Q: The target is the glycerol-3-phosphate responsive antiterminator GlpP2 from Bacillota.

Target sequence: MSWIDFSEFQVIPSIRKLNDLEIALKSDVQVILLTEAHIANLLDLVKLVHAKDKKALINLELLGGFGKDHVGMKLLKNYYHVDGVMSTDSSKLGMAKQCGLVTFQRFFLHDSRSFETTLKIIESSRVDGAELLPAVMALDCYSKLISIAKIPLLAGGFIRDREMMEKIKICGFKGLTVSEKSLW

Starting minibinder: MHLTKKESKLDLRALRFADDGGLFSDKQVDFINRHGPKVMAVFRKTFLEWYEAKGGEEEYLDDEEAEEAGQDLKKGLNELMPKVYAEEGL

This is the structural model for those sequences.
């Protein structure tokens, strides 16, 4: 399956309000993170995203109505046509990858212990990419993360202006997730 | 102290909801971005206290539970801000 070419920096809209989806679909972005999806609306949302030749990404921990097991991952891939998933859970991501979903692991950076754990996991990771949150913490420790990462790194959380976006880009991150519409 | 994988997953859910939901004002977001480590310490502590008060056994937060956790995070931030300003002489 063709996914995203991370040779270009990726701005990934995180869609919290469904009314904002149309704005993201009109922009030049290639991937849409559907944070308000659930079993009842996911198929329609993915169809809208695909109609604009974009990829649909979902956050497993925010996705209502699905089992987060092997059958759930098969449904997401084969019946709902989701392109990729995000999760903090390596086991769920392993199942998703086996079903053909692109996988991004989310890492919450809140102290030195979580940072050390993140380094170890990223160094040996089998997922397709990683998102580090919040962005201000990712920027504080980016050089070590970038030096060991074998997968594209994204930043996310509380990104509100273009100055922060440019810092993330210059640091060597391959993209970011952002809910601030002016940055789409 | 080490967090279990379950606690880590729930912590990220509450933070993600708060970031995406417009819970924080522009001033509060600016503070978060200026004082990342201090804010994240408060968010972790506040979320773990909320989670423990709920019994600490749920694997999924619905929207109402995530909103409750988010309001506790906002309260923790509002308690932190004046202390930091006082330390800085502002």

All structures and outcomes here are computed predictions, not measurements.

Binder D20, in helix 1, grazes target S179. How does D20E compare with the starting design in affinity?

A: It is predicted to match it closely, so the start remains the running best. The longer glutamate reaches target R16 and T35 as well as S179, but probably too lightly to matter.

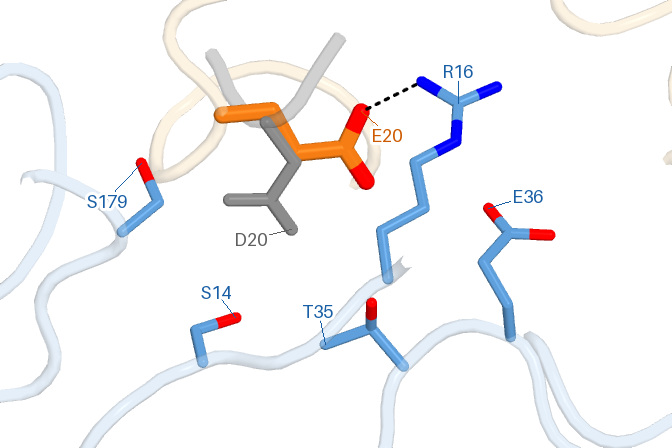
D20E near target R16, T35 and S179, with the old side chain gray, the new one orange and target residues blue. These views use one predicted model apiece and draw its polar contacts as dashes; the text counts only contacts that most of the models share.

Q: Binder R16 in helix 1 rests against target L62, and M40 in helix 3 against target H110 and P134. How does R16H/M40R fare?

A: It fares far worse in the prediction, with no reliable bound arrangement. Putting a charge in methionine's packing site may be costly, though the two mutations cannot be separated.

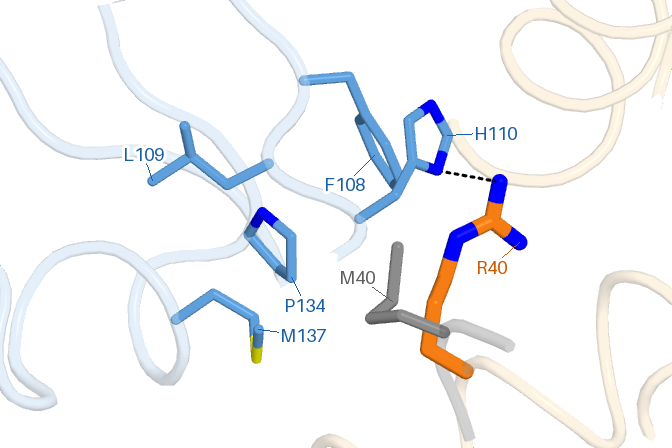
M40R beside target F108, H110, P134 and M137.

Q: Binder N33, in helix 2, hydrogen-bonds to the backbone of target F158 and touches target M164. Is N33D harmful or helpful to the complex?

A: Very harmful, as modelled, and the binder's placement becomes uncertain. Aspartate is similar in size but charged, and it lacks the amide hydrogen-bond donor that this site may need.

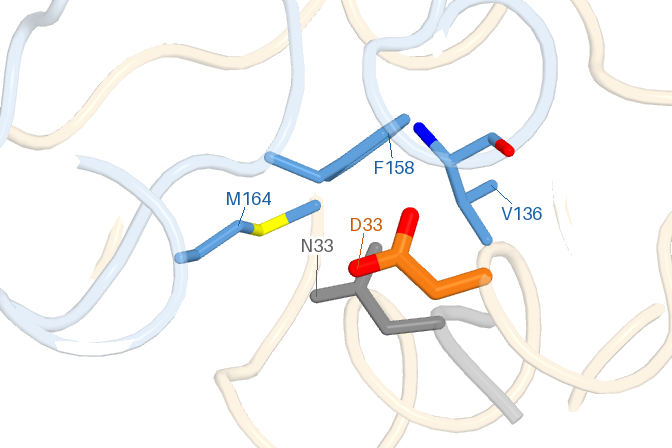
N33D, laid onto the earlier design's pose, near target V136, F158 and M164.

Q: Binder I32 in helix 2 leans on target F158, while R44 in helix 3 lies against target H110 and hydrogen-bonds to it. Does I32W/R44L cost anything in binding?

A: Yes, much of the predicted binding is lost, and no convincing complex forms. Tryptophan may be too bulky beside target F158, but the leucine could also be responsible.

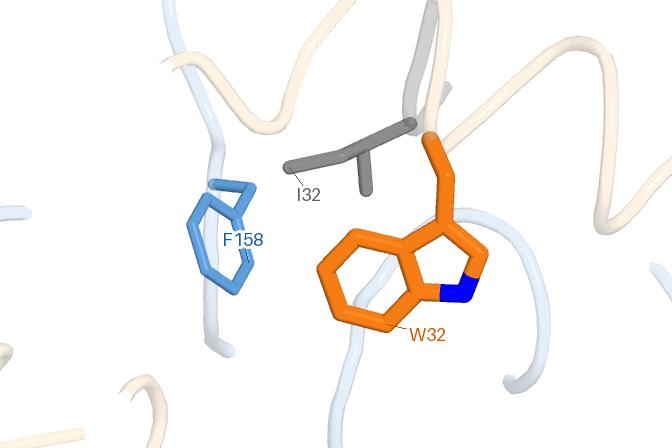
I32W beside target F158.

Q: Binder R16 still contacts target L62, and binder R44 target H110. How does R16D/R44V compare with the running best in affinity?

A: It is predicted to outperform it by a wide margin and becomes the running best. D16 forms a salt bridge with target R106, and V44 nestles against target F108 and H110. Binder L12 also gains target R106 and L133, and binder R13 reaches target L62. An acid plausibly suits the neighbourhood of R106 better than another arginine does, although neither mutation can be credited alone.

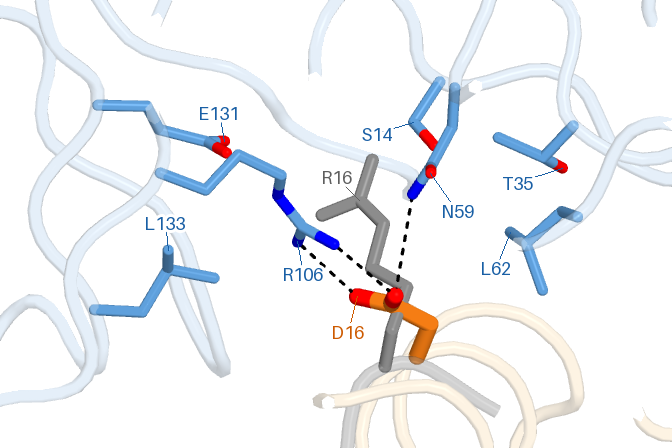
Binder R16D among target N59, L62, R106 and L133.

Q: Binder D16 now holds that salt bridge, and D63 in helix 4 sits near the similarly charged target E36. How does D16S/D63R fare?

A: It is predicted to fare worse. R63 pairs with target E36 and hydrogen-bonds to the backbone of target T35 and L62. However, S16 only brushes target R106, binder L12 loses target R106 and L133, and binder M40 loses target F108. These losses seem to outweigh the new bonds.

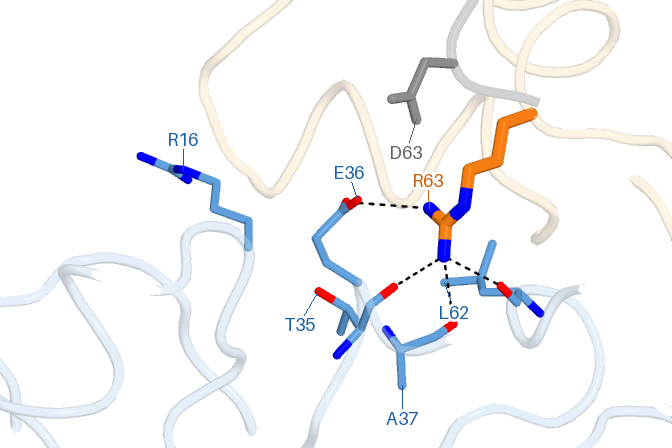
D63R near target T35, E36 and L62.

Q: Binder E7, in helix 1, has no lasting contact with the target. Is E7S harmful or helpful?

A: Helpful, according to the prediction, so it joins R16D/R44V in the running best. Serine makes no lasting contact either. Binder K9 now lies near the positive target K92, and binder V44 loses target F108, so the contacts do not explain the gain.

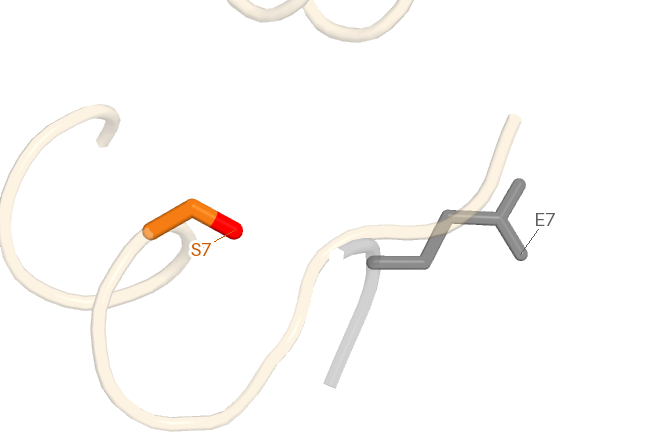
E7S, with the old binder laid onto the new pose and no target residue close enough to draw.

Q: Binder M40 now fits among target F108, H110, P134 and M137. Does M40L cost anything in binding?

A: Yes, the predicted loss is large, and the mutant has no dependable pose. Leucine is also hydrophobic, which suggests that the site needs methionine's longer, flexible, unbranched shape.

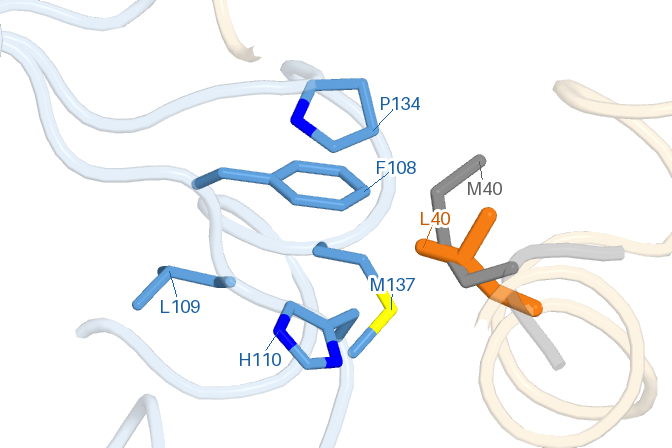
M40L among target F108, H110, P134 and M137.

Q: Binder G36, in helix 3, lightly touches target V136 and M137. How does G36P compare with the running best in affinity?

A: It falls far short in the prediction. Proline finds no steady contact, and binder L3 loses target F108, although binder K9 gains a salt bridge to target D89 and binder L12 meets target T88. Proline's rigid ring may distort the helix.

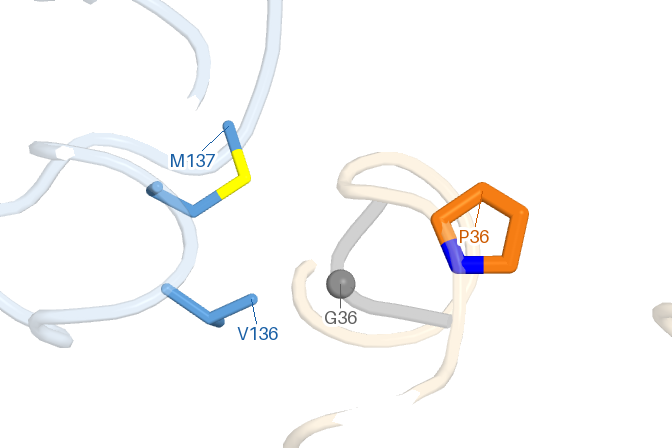
G36P beside target V136 and M137.

Q: Its neighbour, binder P37, rests on target M137. How does P37F fare?

A: Far worse, as computed. Phenylalanine keeps target M137 and adds target D140. Other contacts appear elsewhere, but binder L12 loses target L133. The larger ring, or the loss of proline's constraint on the backbone, may change how the binder seats.

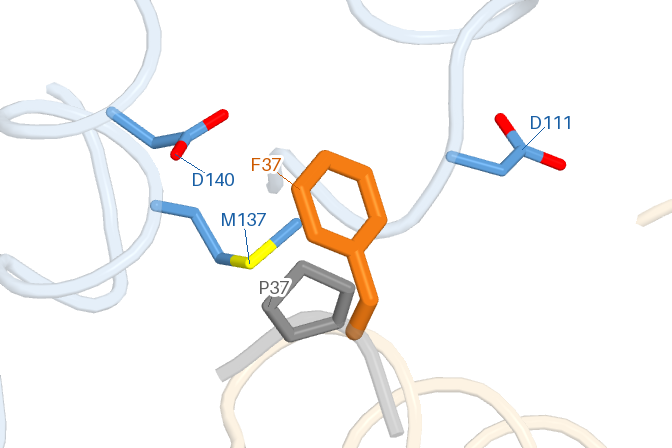
P37F near target D111, M137 and D140.

Q: Back at binder G36, which skims target V136 and M137, is G36Y harmful or helpful?

A: Very harmful, in the prediction. Tyrosine presses against target P134, V136 and M137, and the binder shifts. Binder D26 gains a salt bridge with target R160, while binder L3 loses target F108 and binder K9 loses target E61. Together with the proline result, this suggests that the original fit depends on glycine's small size.

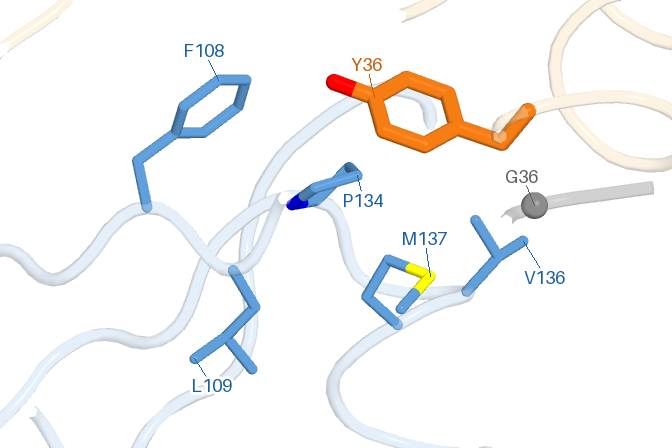
G36Y near target P134, V136 and M137.

Q: In the running best, binder D20 hydrogen-bonds to target S179, and binder V44 touches target H110. Does D20E/V44R cost anything in binding?

A: Yes, predicted binding drops. E20 hydrogen-bonds to target S14 and T35, and R44 to target H110, but binder L3 leaves target F108 and H110, and binder K9 leaves target E61. Since D20E was neutral in the starting design, the long, charged arginine is the likelier cause, though it is not tested alone.

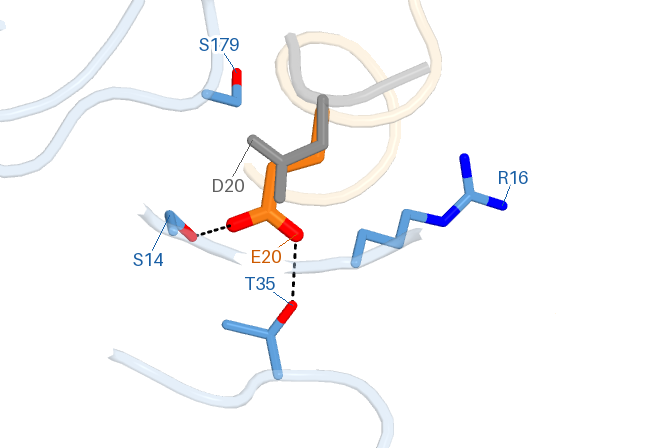
D20E among target S14, R16, T35 and S179.

Q: Next to binder D20 and its bond to target S179, binder G21 in helix 1 just reaches target R16. How does D20E/G21N compare in affinity?

A: It is predicted to match the running best closely and is not carried forward. E20 trades the S179 bond for a hydrogen bond to target S14 and a salt bridge with target R16, which N21 only brushes. Binder R13 also ends up near that arginine, so gains and penalties may cancel.

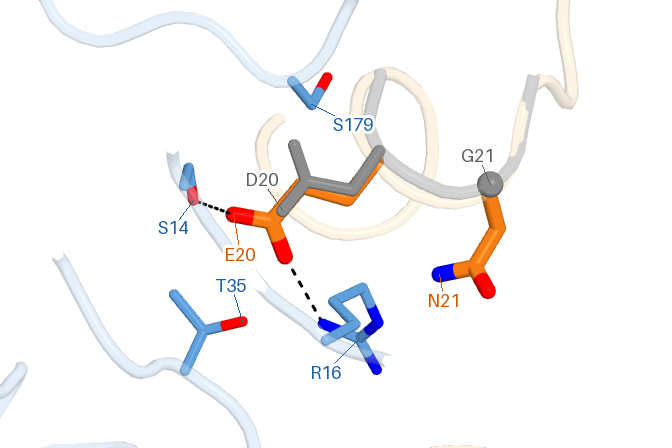
D20E/G21N near target S14, R16, T35 and S179.

Q: Binder K9, in helix 1, lies against target E61 and near the positive target K92. How does K9R fare?

A: It fares worse as modelled. Arginine stays near target K92 but gives up target E61, and binder D20 replaces binder F17 against target R16. Keeping the repulsion while losing a favorable contact may account for the decline.

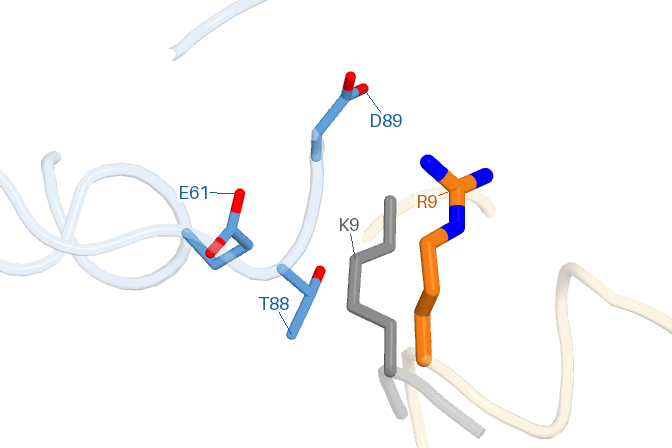
K9R near target E61, T88 and D89.

Q: Binder R13, one helical turn along, contacts target L62. Is R13Y harmful or helpful?

A: It is predicted to be very harmful. Tyrosine keeps no consistent contact with the target. Arginine's flexible stem may reach L62 where a rigid ring cannot, though that hardly explains so large a drop.

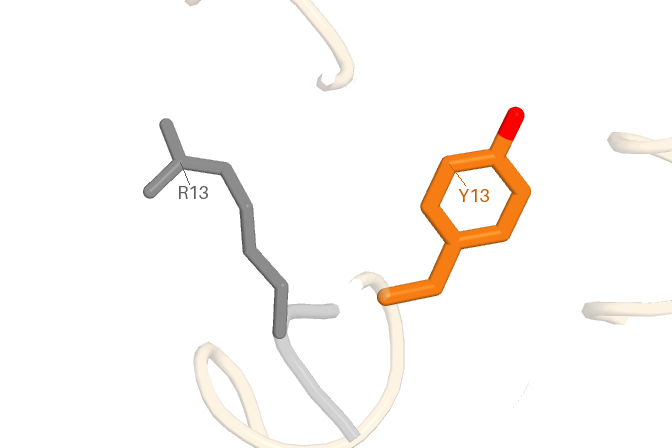
R13Y, with the old binder laid onto the new pose and no target residue close enough to draw.

Q: Binder V44 sits against target H110, and binder D63 near the acidic target E36. Does V44L/D63N cost anything in binding?

A: Yes, a large loss is predicted, and the binder cannot be placed reliably. Removing a repulsive charge looks harmless, so leucine may fit poorly at H110, but the pair leaves the cause open.

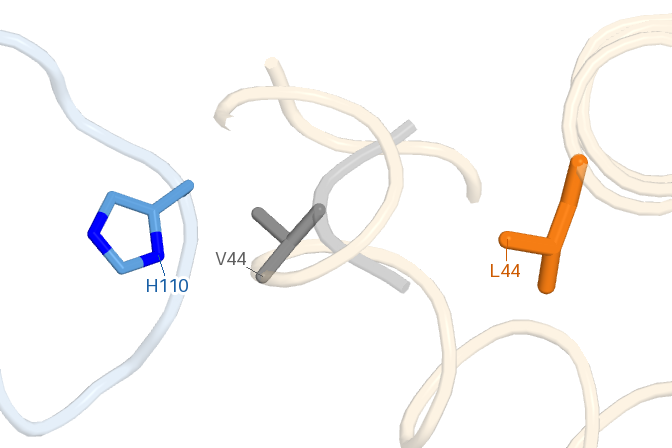
V44L, laid onto the earlier design's pose, beside target H110.

Q: Binder N33 bonds to the backbone of target F158 and touches target M164, while binder D63 remains near target E36. How does N33K/D63G compare with the running best in affinity?

A: It is predicted to fall far short, with no trustworthy bound structure. Losing asparagine's backbone bond would fit the N33D result, although glycine could also loosen helix 4.

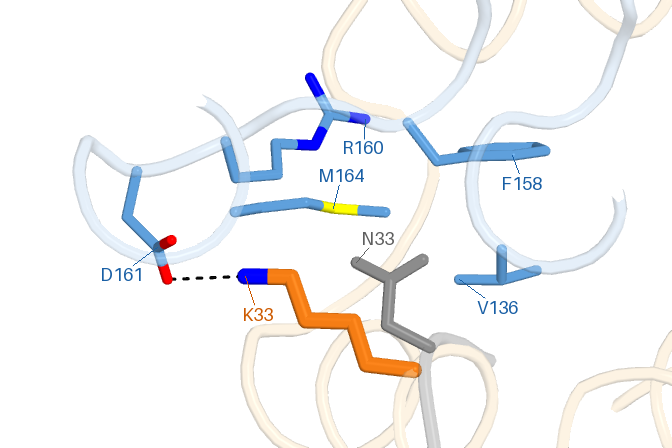
N33K near target F158, R160, D161 and M164.

Q: Which design ranks best overall?

A: The one carrying E7S/R16D/R44V, which ranks far above the start and has a confidently predicted interface.

Its sequence: MHLTKKSSKLDLRALDFADDGGLFSDKQVDFINRHGPKVMAVFVKTFLEWYEAKGGEEEYLDDEEAEEAGQDLKKGLNELMPKVYAEEGL

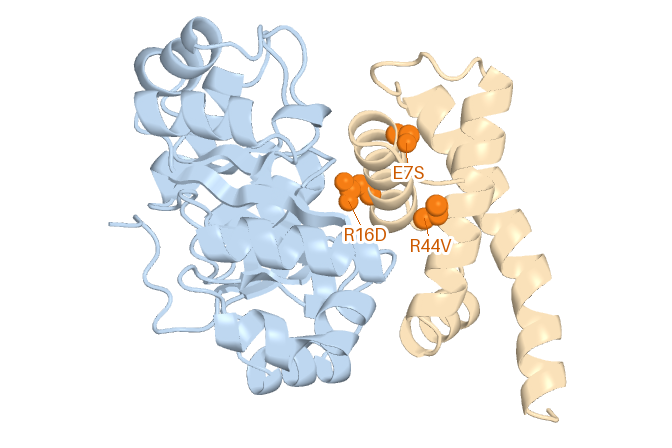
The whole final complex, with the target pale blue, the binder pale orange and the side chains of E7S, R16D and R44V as orange spheres.

Q: What does this target want from a binder?

A: The predictions favor close packing around two target phenylalanines. Binder L3, D11, L12, L15 and M40 surround F108, while binder L15, D19, F24, V29 and I32 cover F158. Polar contacts complete the fit: binder D19 and N33 hydrogen-bond to the F158 backbone, and binder D16 and D19 pair with target R106 and R160, respectively.

On the binder, single mutations favor flexible methionine at 40, a neutral amide at 33, glycine at 36, proline at 37, lysine at 9, arginine at 13 and, for unclear reasons, serine at 7. An acid at 16 and compact valine at 44 are favored as a pair, while position 20 accepts either acid.

The predictions argue against aromatic bulk at binder positions 13, 36 and 37, proline at 36 and leucine at 40. No mutant that removes the charge at binder D63 comes out ahead, though each carries a second mutation. Added contacts alone are a poor guide, since several mutants gain them and still lose predicted binding.